Biochemist: The target is a DUF1565 domain-containing protein from Flammeovirga, possibly just one domain of it: MKNLITTLMLFFGICASINAQAIYVCNQSNSADYNSLQDAINQASDGDSIYVNMSHESYGEISITKKVILIAKKIFTHDSNHASAKIDKIILEKITDDNSDASHSVIQGFEINYLMTIADPGNYVQNVTLTSNQLNYRPKTHSTETWKISNNRKD

The starting design is a 64-residue minibinder: DLDLIDRIFEELLRELEEYAKDNLSPEEYEEAKDALYEIYEDIYAYYYRRYYRPLRRRRRRRRQ

The predicted pose of the binder on its target:
Amino acid sequence: MKNLITTLMLFFGICASINAQAIYVCNQSNSADYNSLQDAINQASDGDSIYVNMSHESYGEISITKKVILIAKKIFTHDSNHASAKIDKIILEKITDDNSDASHSVIQGFEINYLMTIADPGNYVQNVTLTSNQLNYRPKTHSTETWKISNNRKD
Amino acid sequence: DLDLIDRIFEELLRELEEYAKDNLSPEEYEEAKDALYEIYEDIYAYYYRRYYRPLRRRRRRRRQ
């Protein structure tokens, strides 16, 4: 009796955590939730996890307007073992008039050409975790003082 | 036009790279790229906030 109740409560607890949403993106497969990374971000709720499959094709330019956990991952079969998840430009927004705030987002495991932030004057996108990326161009150092930046490569 | 700003920045990067081959140390080249990117980020942000946010807002329109 009590072991079954404990098991059910753990299962419901796991389900509640899963309802903070895992979203899957692949621009090379119809098996994912989205083919477009921007569409996935637009449909995500604050704090959702978005798993982006490795691909031969870039995911293009994206704007992050809310907290998202963006992680590159090998999710679907029939891909190149050495492909990367490439993004041409990432814009992290914090603009009051648009109710956009990308603060606390995570960006992990991508090949990124341009990373920039766009915020109201005197304000900053805060507490971004930027880890394990290849990143060619990053925002001004002053703009990233609250960020957790680790294990990124240039070029 | 954000596309124009992107194209100008890419061209300036190419010109900087060519100049750097014979004229800048690796450290000077990296500093110059960082400076150029900071200028690009400022210009892009200015036009993005004032002119190109409406393009994203148009996706919320139901008609037209």

How does it sit?

Structural biologist: Its second helix lies across the target's strands and adjoining loops. Binder Y37, Y40, Y44 and Y48 cover a largely hydrophobic stretch formed by target Y114, M116, I91 and I118, with salt bridges around the edges. The first helix adds contacts to target K89, Y114 and Y137. All structures and outcomes here are model predictions, untested by experiment.

Biochemist: The first candidate is Y48F+R49F. Both old residues pack against target I118, and Y48 also touches I91 and hydrogen-bonds to S63 and E93.

Structural biologist: It ranks lower, with no reliable pose. Phenylalanine cannot make those hydrogen bonds, but losing the arginine could matter as much.

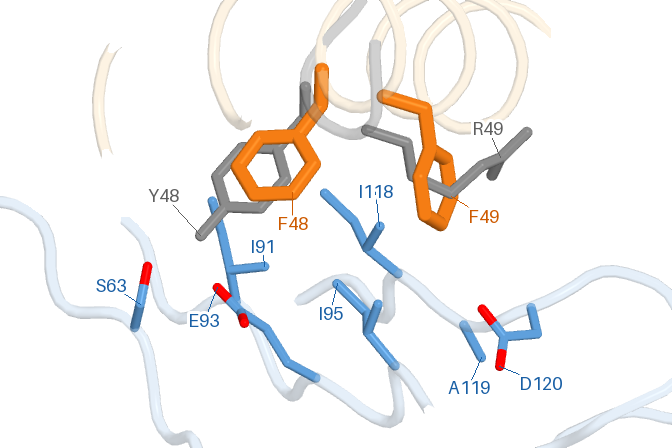
Y48F+R49F near target S63, E93 and I118, with old side chains gray, new ones orange and target residues blue. Here and below, any dashes link polar atoms that lie close in one sampled model; the description keeps to bonds found in a majority of the models.

Biochemist: What about Y44E+R56E? Y44 rests on target K89, I91 and M116 and hydrogen-bonds to K89, while R56 grazes E93.

Structural biologist: Predicted affinity falls sharply, and the placement is uncertain. Glutamate might pair with the lysine, but it probably cannot replace a ring over hydrophobic side chains.

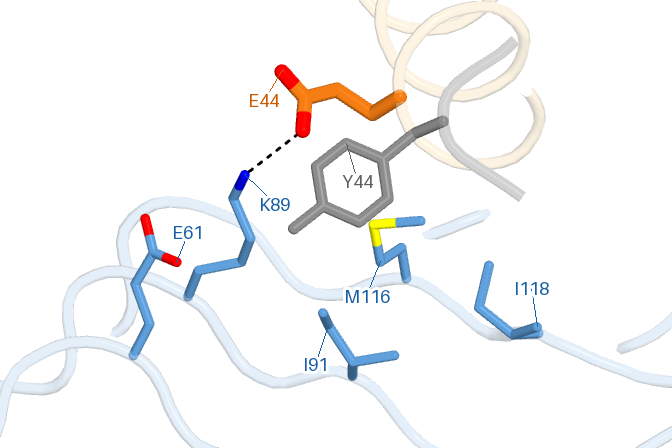
Y44E beside target K89, I91 and M116.

Biochemist: L13I+Y48D changes the leucine against target Y137 and the tyrosine over I91, E93 and I118.

Structural biologist: That is predicted to be strongly deleterious. No dependable pose emerges, but aspartate would put a negative charge near target E93, and branched isoleucine may suit the helix less well.

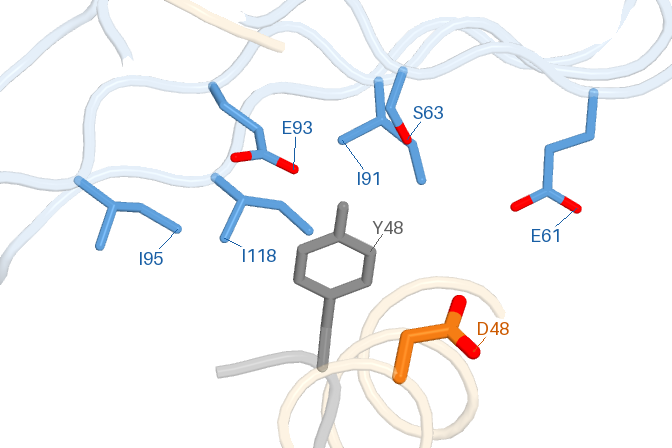
Y48D, laid onto the earlier design's pose, near target I91, E93 and I118.

Biochemist: And D1S+K21E+Y37D+E41N? D1 and K21 have no steady target contact. Y37 nestles against target Y114, Y137 and R138 and hydrogen-bonds to the L115 backbone. E41 touches M116 and P139 and bonds to the backbone of T117 and K140.

Structural biologist: It ranks far lower and has no clear pose. I suspect the lost ring at 37, though the changes cannot be separated.

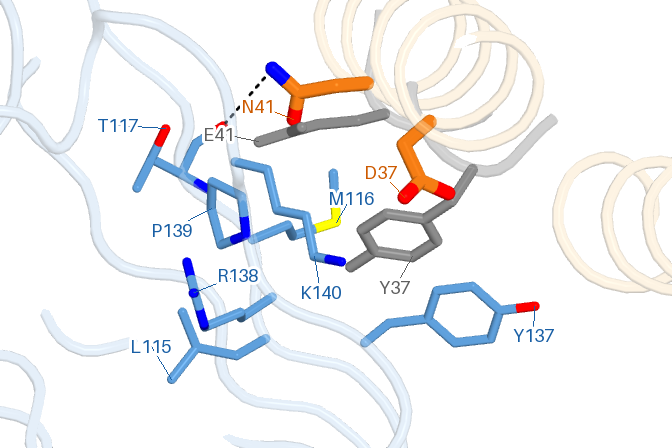
Y37D+E41N among target M116, Y137, R138 and P139.

Biochemist: Next is D34S+E38S+Y48V+R56Y. D34 and R56 only brush target K154 and E93, respectively. E38 leans on K140, and Y48 spans I91, E93 and I118.

Structural biologist: Predicted affinity is lower. S34 has no steady partner, S38 stays against target K140 with a backbone hydrogen bond, Y56 meets E93, and V48 reaches only I118. Binder E41 gains a salt bridge to target K140, but R53 loses its bridge to D98. The new contacts apparently do not cover the losses.

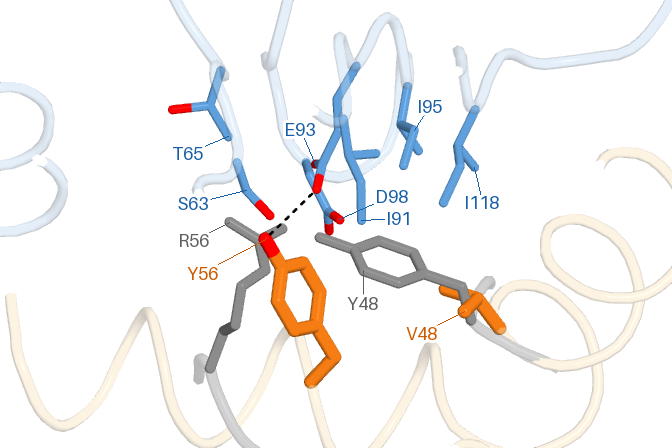
Y48V+R56Y near target I91, E93, D98 and I118.

Biochemist: How does E41Y+R56N fare? E41 holds the target backbone at T117 and K140, whereas R56 hardly reaches E93.

Structural biologist: It is predicted to bind worse, without a trustworthy pose. Tyrosine may be too large to sit so close to that backbone.

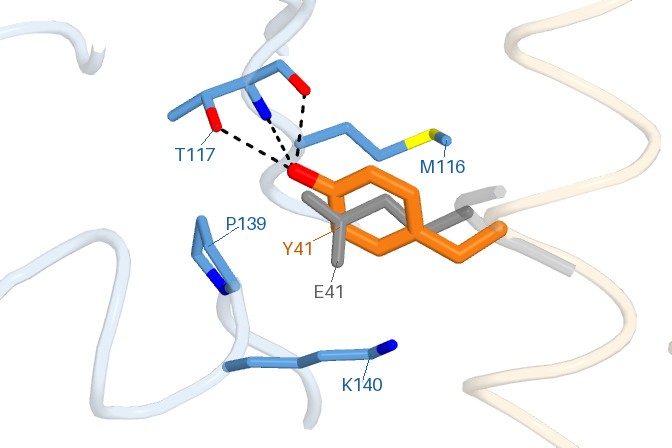
E41Y beside target M116, T117, P139 and K140.

Biochemist: In D42Q+A45Y, the aspartate forms a salt bridge with target K140, and the alanine sits against I118.

Structural biologist: Predicted affinity decreases greatly, and the binding mode is unresolved. Tyrosine could crowd a spot where a methyl group already meets the target, while glutamine gives up the charge pair.

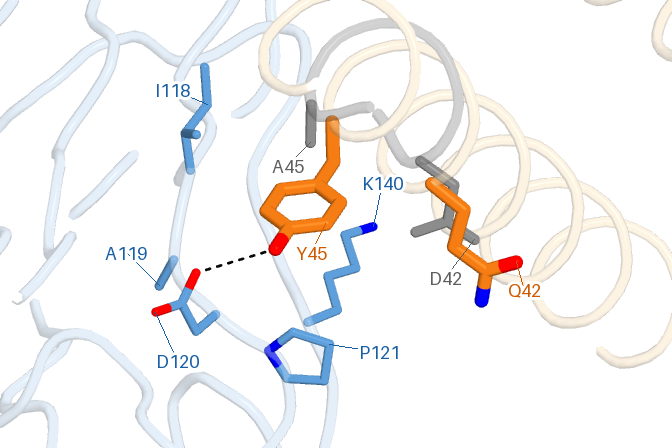
A45Y+D42Q near target I118, D120 and K140.

Biochemist: Consider F9Y+E30I. F9 packs against target Y114, and E30 pairs with K154.

Structural biologist: This one ranks lower and cannot be placed with confidence. Isoleucine cannot form the salt bridge, and the added hydroxyl at 9 may lack a partner.

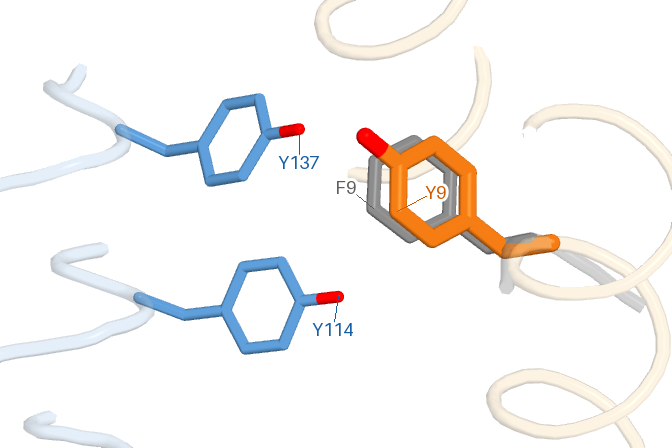
F9Y next to target Y114 and Y137.

Biochemist: E41K+D42N replaces both acids that contact target K140, one through its backbone and one by a salt bridge.

Structural biologist: The pair is predicted to be deleterious. The pose is uncertain, but trading two negative charges for a positive one beside a target lysine is plausibly unfavorable.

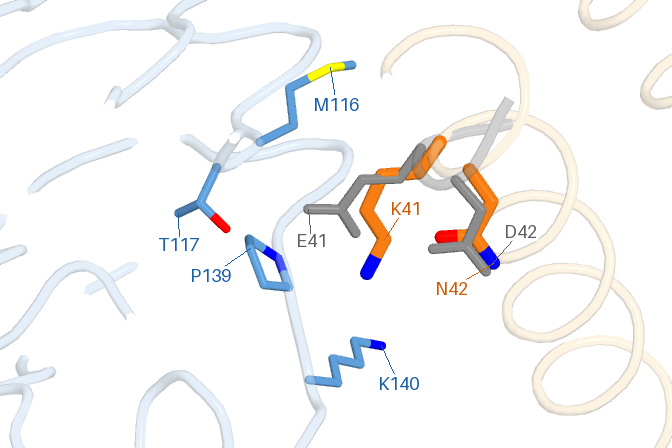
E41K+D42N near target T117, P139 and K140.

Biochemist: What happens with E41R+Y44D+Y48W+R56N? E41, Y44 and Y48 run along target P139, M116, I91 and I118, and R56 skims E93.

Structural biologist: It is predicted to bind much worse, with no convincing pose. Aspartate at 44 again removes a central ring, although any of these changes could contribute.

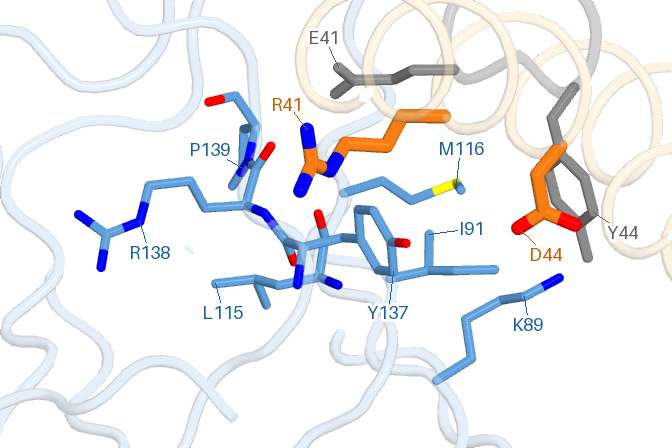
E41R+Y44D, laid onto the earlier design's pose, near target K89, I91, M116 and P139.

Biochemist: Then there is E10F+K33R. E10 hydrogen-bonds to target Y114, and K33 lies near the like charge of K154.

Structural biologist: Predicted affinity decreases, and the arrangement is unclear. Phenylalanine forfeits the hydrogen bond, and arginine presumably leaves the repulsion in place.

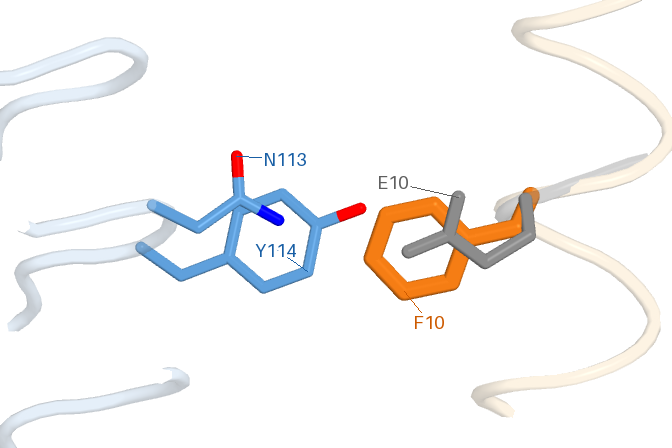
E10F, laid onto the earlier design's pose, beside target N113 and Y114.

Biochemist: And F9L+R53L+R56K+R57H? F9 touches target Y114, R53 lies on I95, R56 just reaches E93, and both R53 and R57 form salt bridges with D98.

Structural biologist: It is predicted to be neutral, so the start remains the best design so far. L9 still meets target Y114, and L53 packs against I95 and D98. K56 takes over the bridge to D98, while H57 hydrogen-bonds to D98 and the D97 backbone. This loop seems to accept different partners.

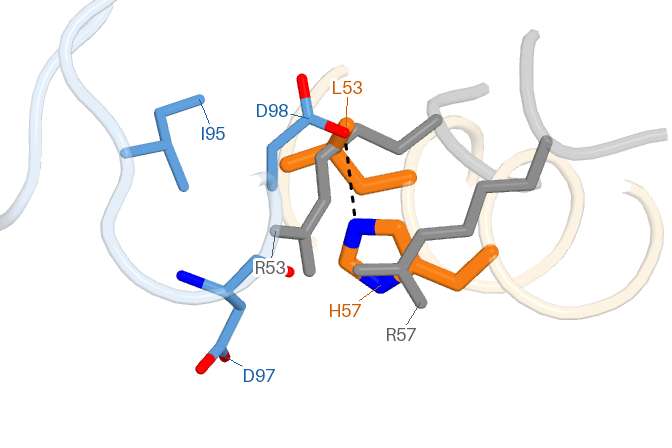
R53L+R57H near target I95, D97 and D98.

Biochemist: L13V+Y44R alters the contact with target Y137 and the ring over K89, I91 and M116.

Structural biologist: It ranks much lower, with no settled pose. Arginine would face a target lysine. Charges of both signs at 44 have now accompanied large predicted losses, which suggests the ring matters, though it was never changed alone.

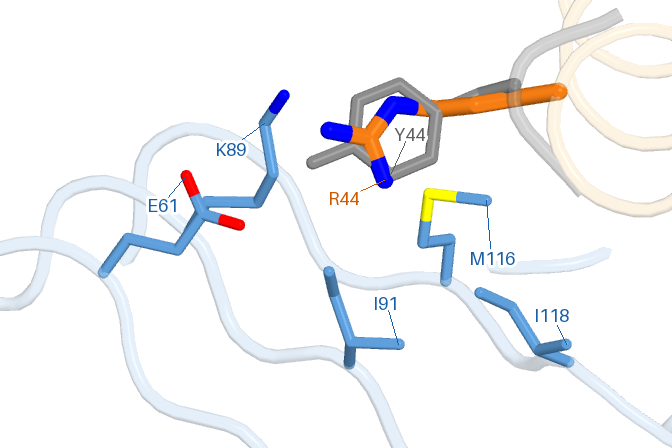
Y44R beside target K89, I91 and M116.

Biochemist: What of D1S+E41H? D1 has no lasting target contact, and E41 sits on M116 and P139, bonding to the backbone of T117 and K140.

Structural biologist: Predicted affinity increases, making this the best design so far. H41 keeps the packing and the bond to target T117, though not the one to K140. S1 stays off the target, and binder R53 gains a bridge to target D97. Histidine is the likelier contributor: its compact ring can both pack and hydrogen-bond, perhaps fitting better than asparagine, tyrosine, lysine or arginine.

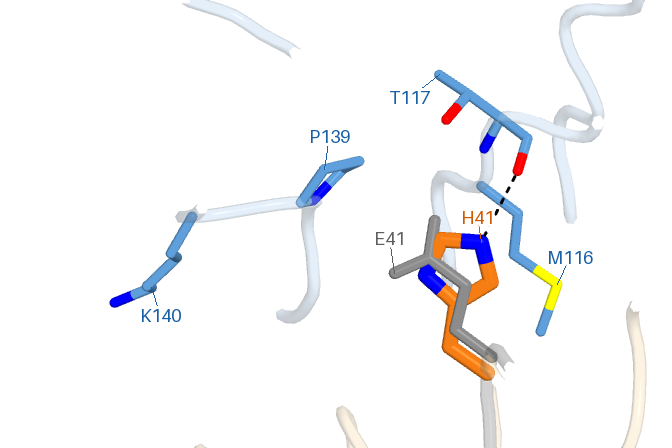
E41H among target M116, T117, P139 and K140.

Biochemist: On that background comes Y48V+R53W. Y48 covers target I91 and I118 and hydrogen-bonds to E93. R53 touches I95 and bridges to D97 and D98.

Structural biologist: It is predicted to bind better, and both changes carry forward. V48 touches only target I118, while W53 spreads over K94, I95, I118 and A119 and hydrogen-bonds to E93. Binder R56 gains target I95, although Y44 loses K89. Y48V appeared earlier in a candidate that ranked lower, so its effect may depend on tryptophan taking over the ground tyrosine vacates.

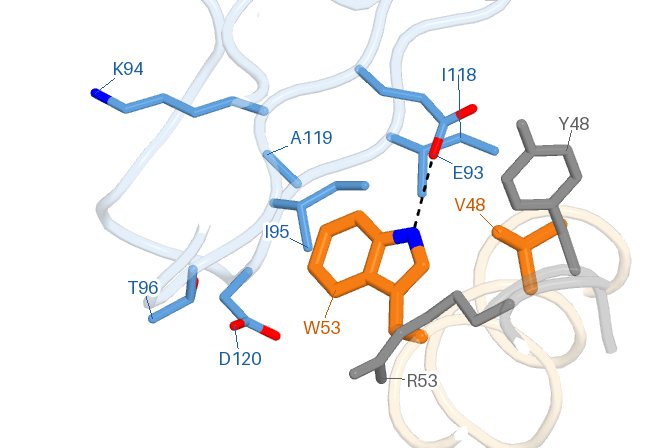
R53W+Y48V near target E93, K94, I95, I118 and A119.

Biochemist: Added to those, how does D3A+Y37F+Y52E+R63E do? Only Y37 has steady contacts, with target Y114, Y137, R138 and the L115 backbone.

Structural biologist: The set is predicted to be beneficial and becomes the best design so far. F37 gives up the backbone hydrogen bond, keeps the packing and adds target M116, while binder Y44 settles back against target K89. The ring seems to matter more than its hydroxyl. The other changes remain off the target but could act through charge or helix stability.

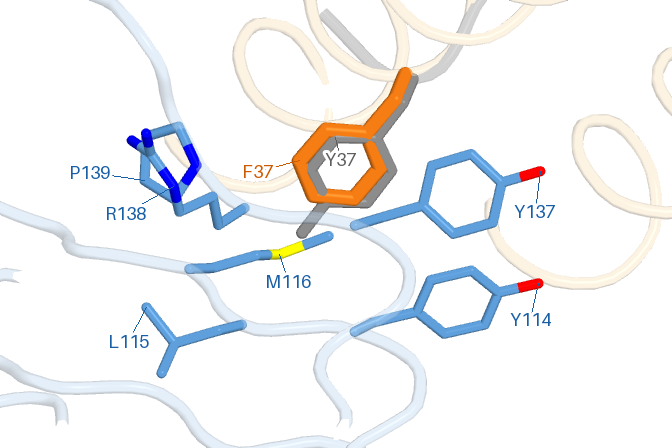
Y37F among target Y114, M116, Y137 and R138.

Biochemist: From there, what about F37Y+Y40D+A45F+R57K? F37 and Y40 both pack against target Y114 and M116, and Y40 hydrogen-bonds to K89. A45 touches I118, and R57 bonds to the T96 backbone.

Structural biologist: Predicted affinity is far lower, and no firm pose emerges. Tyrosine at 37 was accommodated before, so the lost ring at 40 or the bulk at 45 seems a likelier cause.

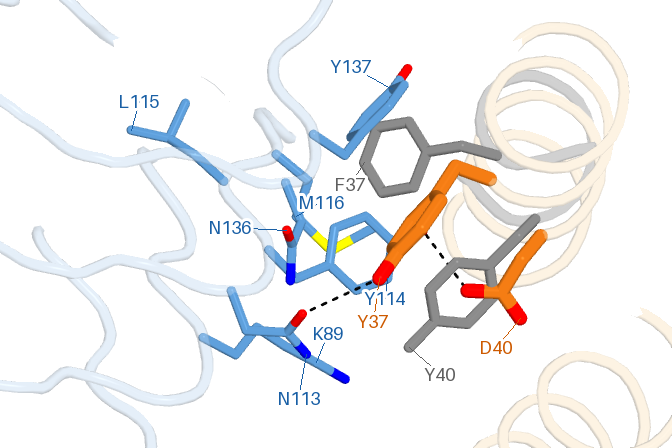
F37Y+Y40D near target K89, Y114, M116 and Y137.

Biochemist: Which design is best overall?

Structural biologist: The one carrying D1S+D3A+Y37F+E41H+Y48V+Y52E+R53W+R63E ranks far higher than the start and has a confidently predicted interface: SLALIDRIFEELLRELEEYAKDNLSPEEYEEAKDALFEIYHDIYAYYVRRYEWPLRRRRRRREQ

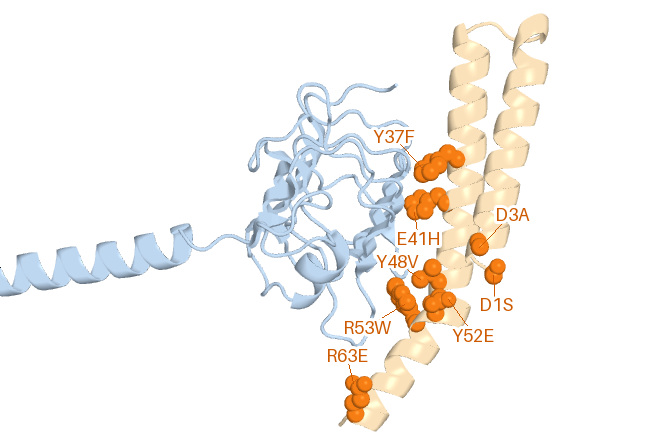
The whole final complex, with the target pale blue, the binder pale orange and side chains that differ from the start as orange spheres.

Biochemist: So what does this target want from a binder?

Structural biologist: The predictions favor a helix with aromatic rings at binder positions 37, 40 and 44, covering target Y137, Y114, M116 and I91, with the tyrosines at 40 and 44 also hydrogen-bonding to K89. They favor histidine at 41 against the target T117 backbone, alanine at 45 against I118, and valine at 48 together with tryptophan at 53, which reaches target E93 and I95. Around the rim, binder acids face target K89, K140 and K154, and binder arginines face target E93, D98 and D120.

They disfavor charged replacements for the central rings, large aromatics at 45, long basic side chains or tyrosine at 41, and aspartate at 48. Every candidate combined changes, so these single-position preferences remain inferences.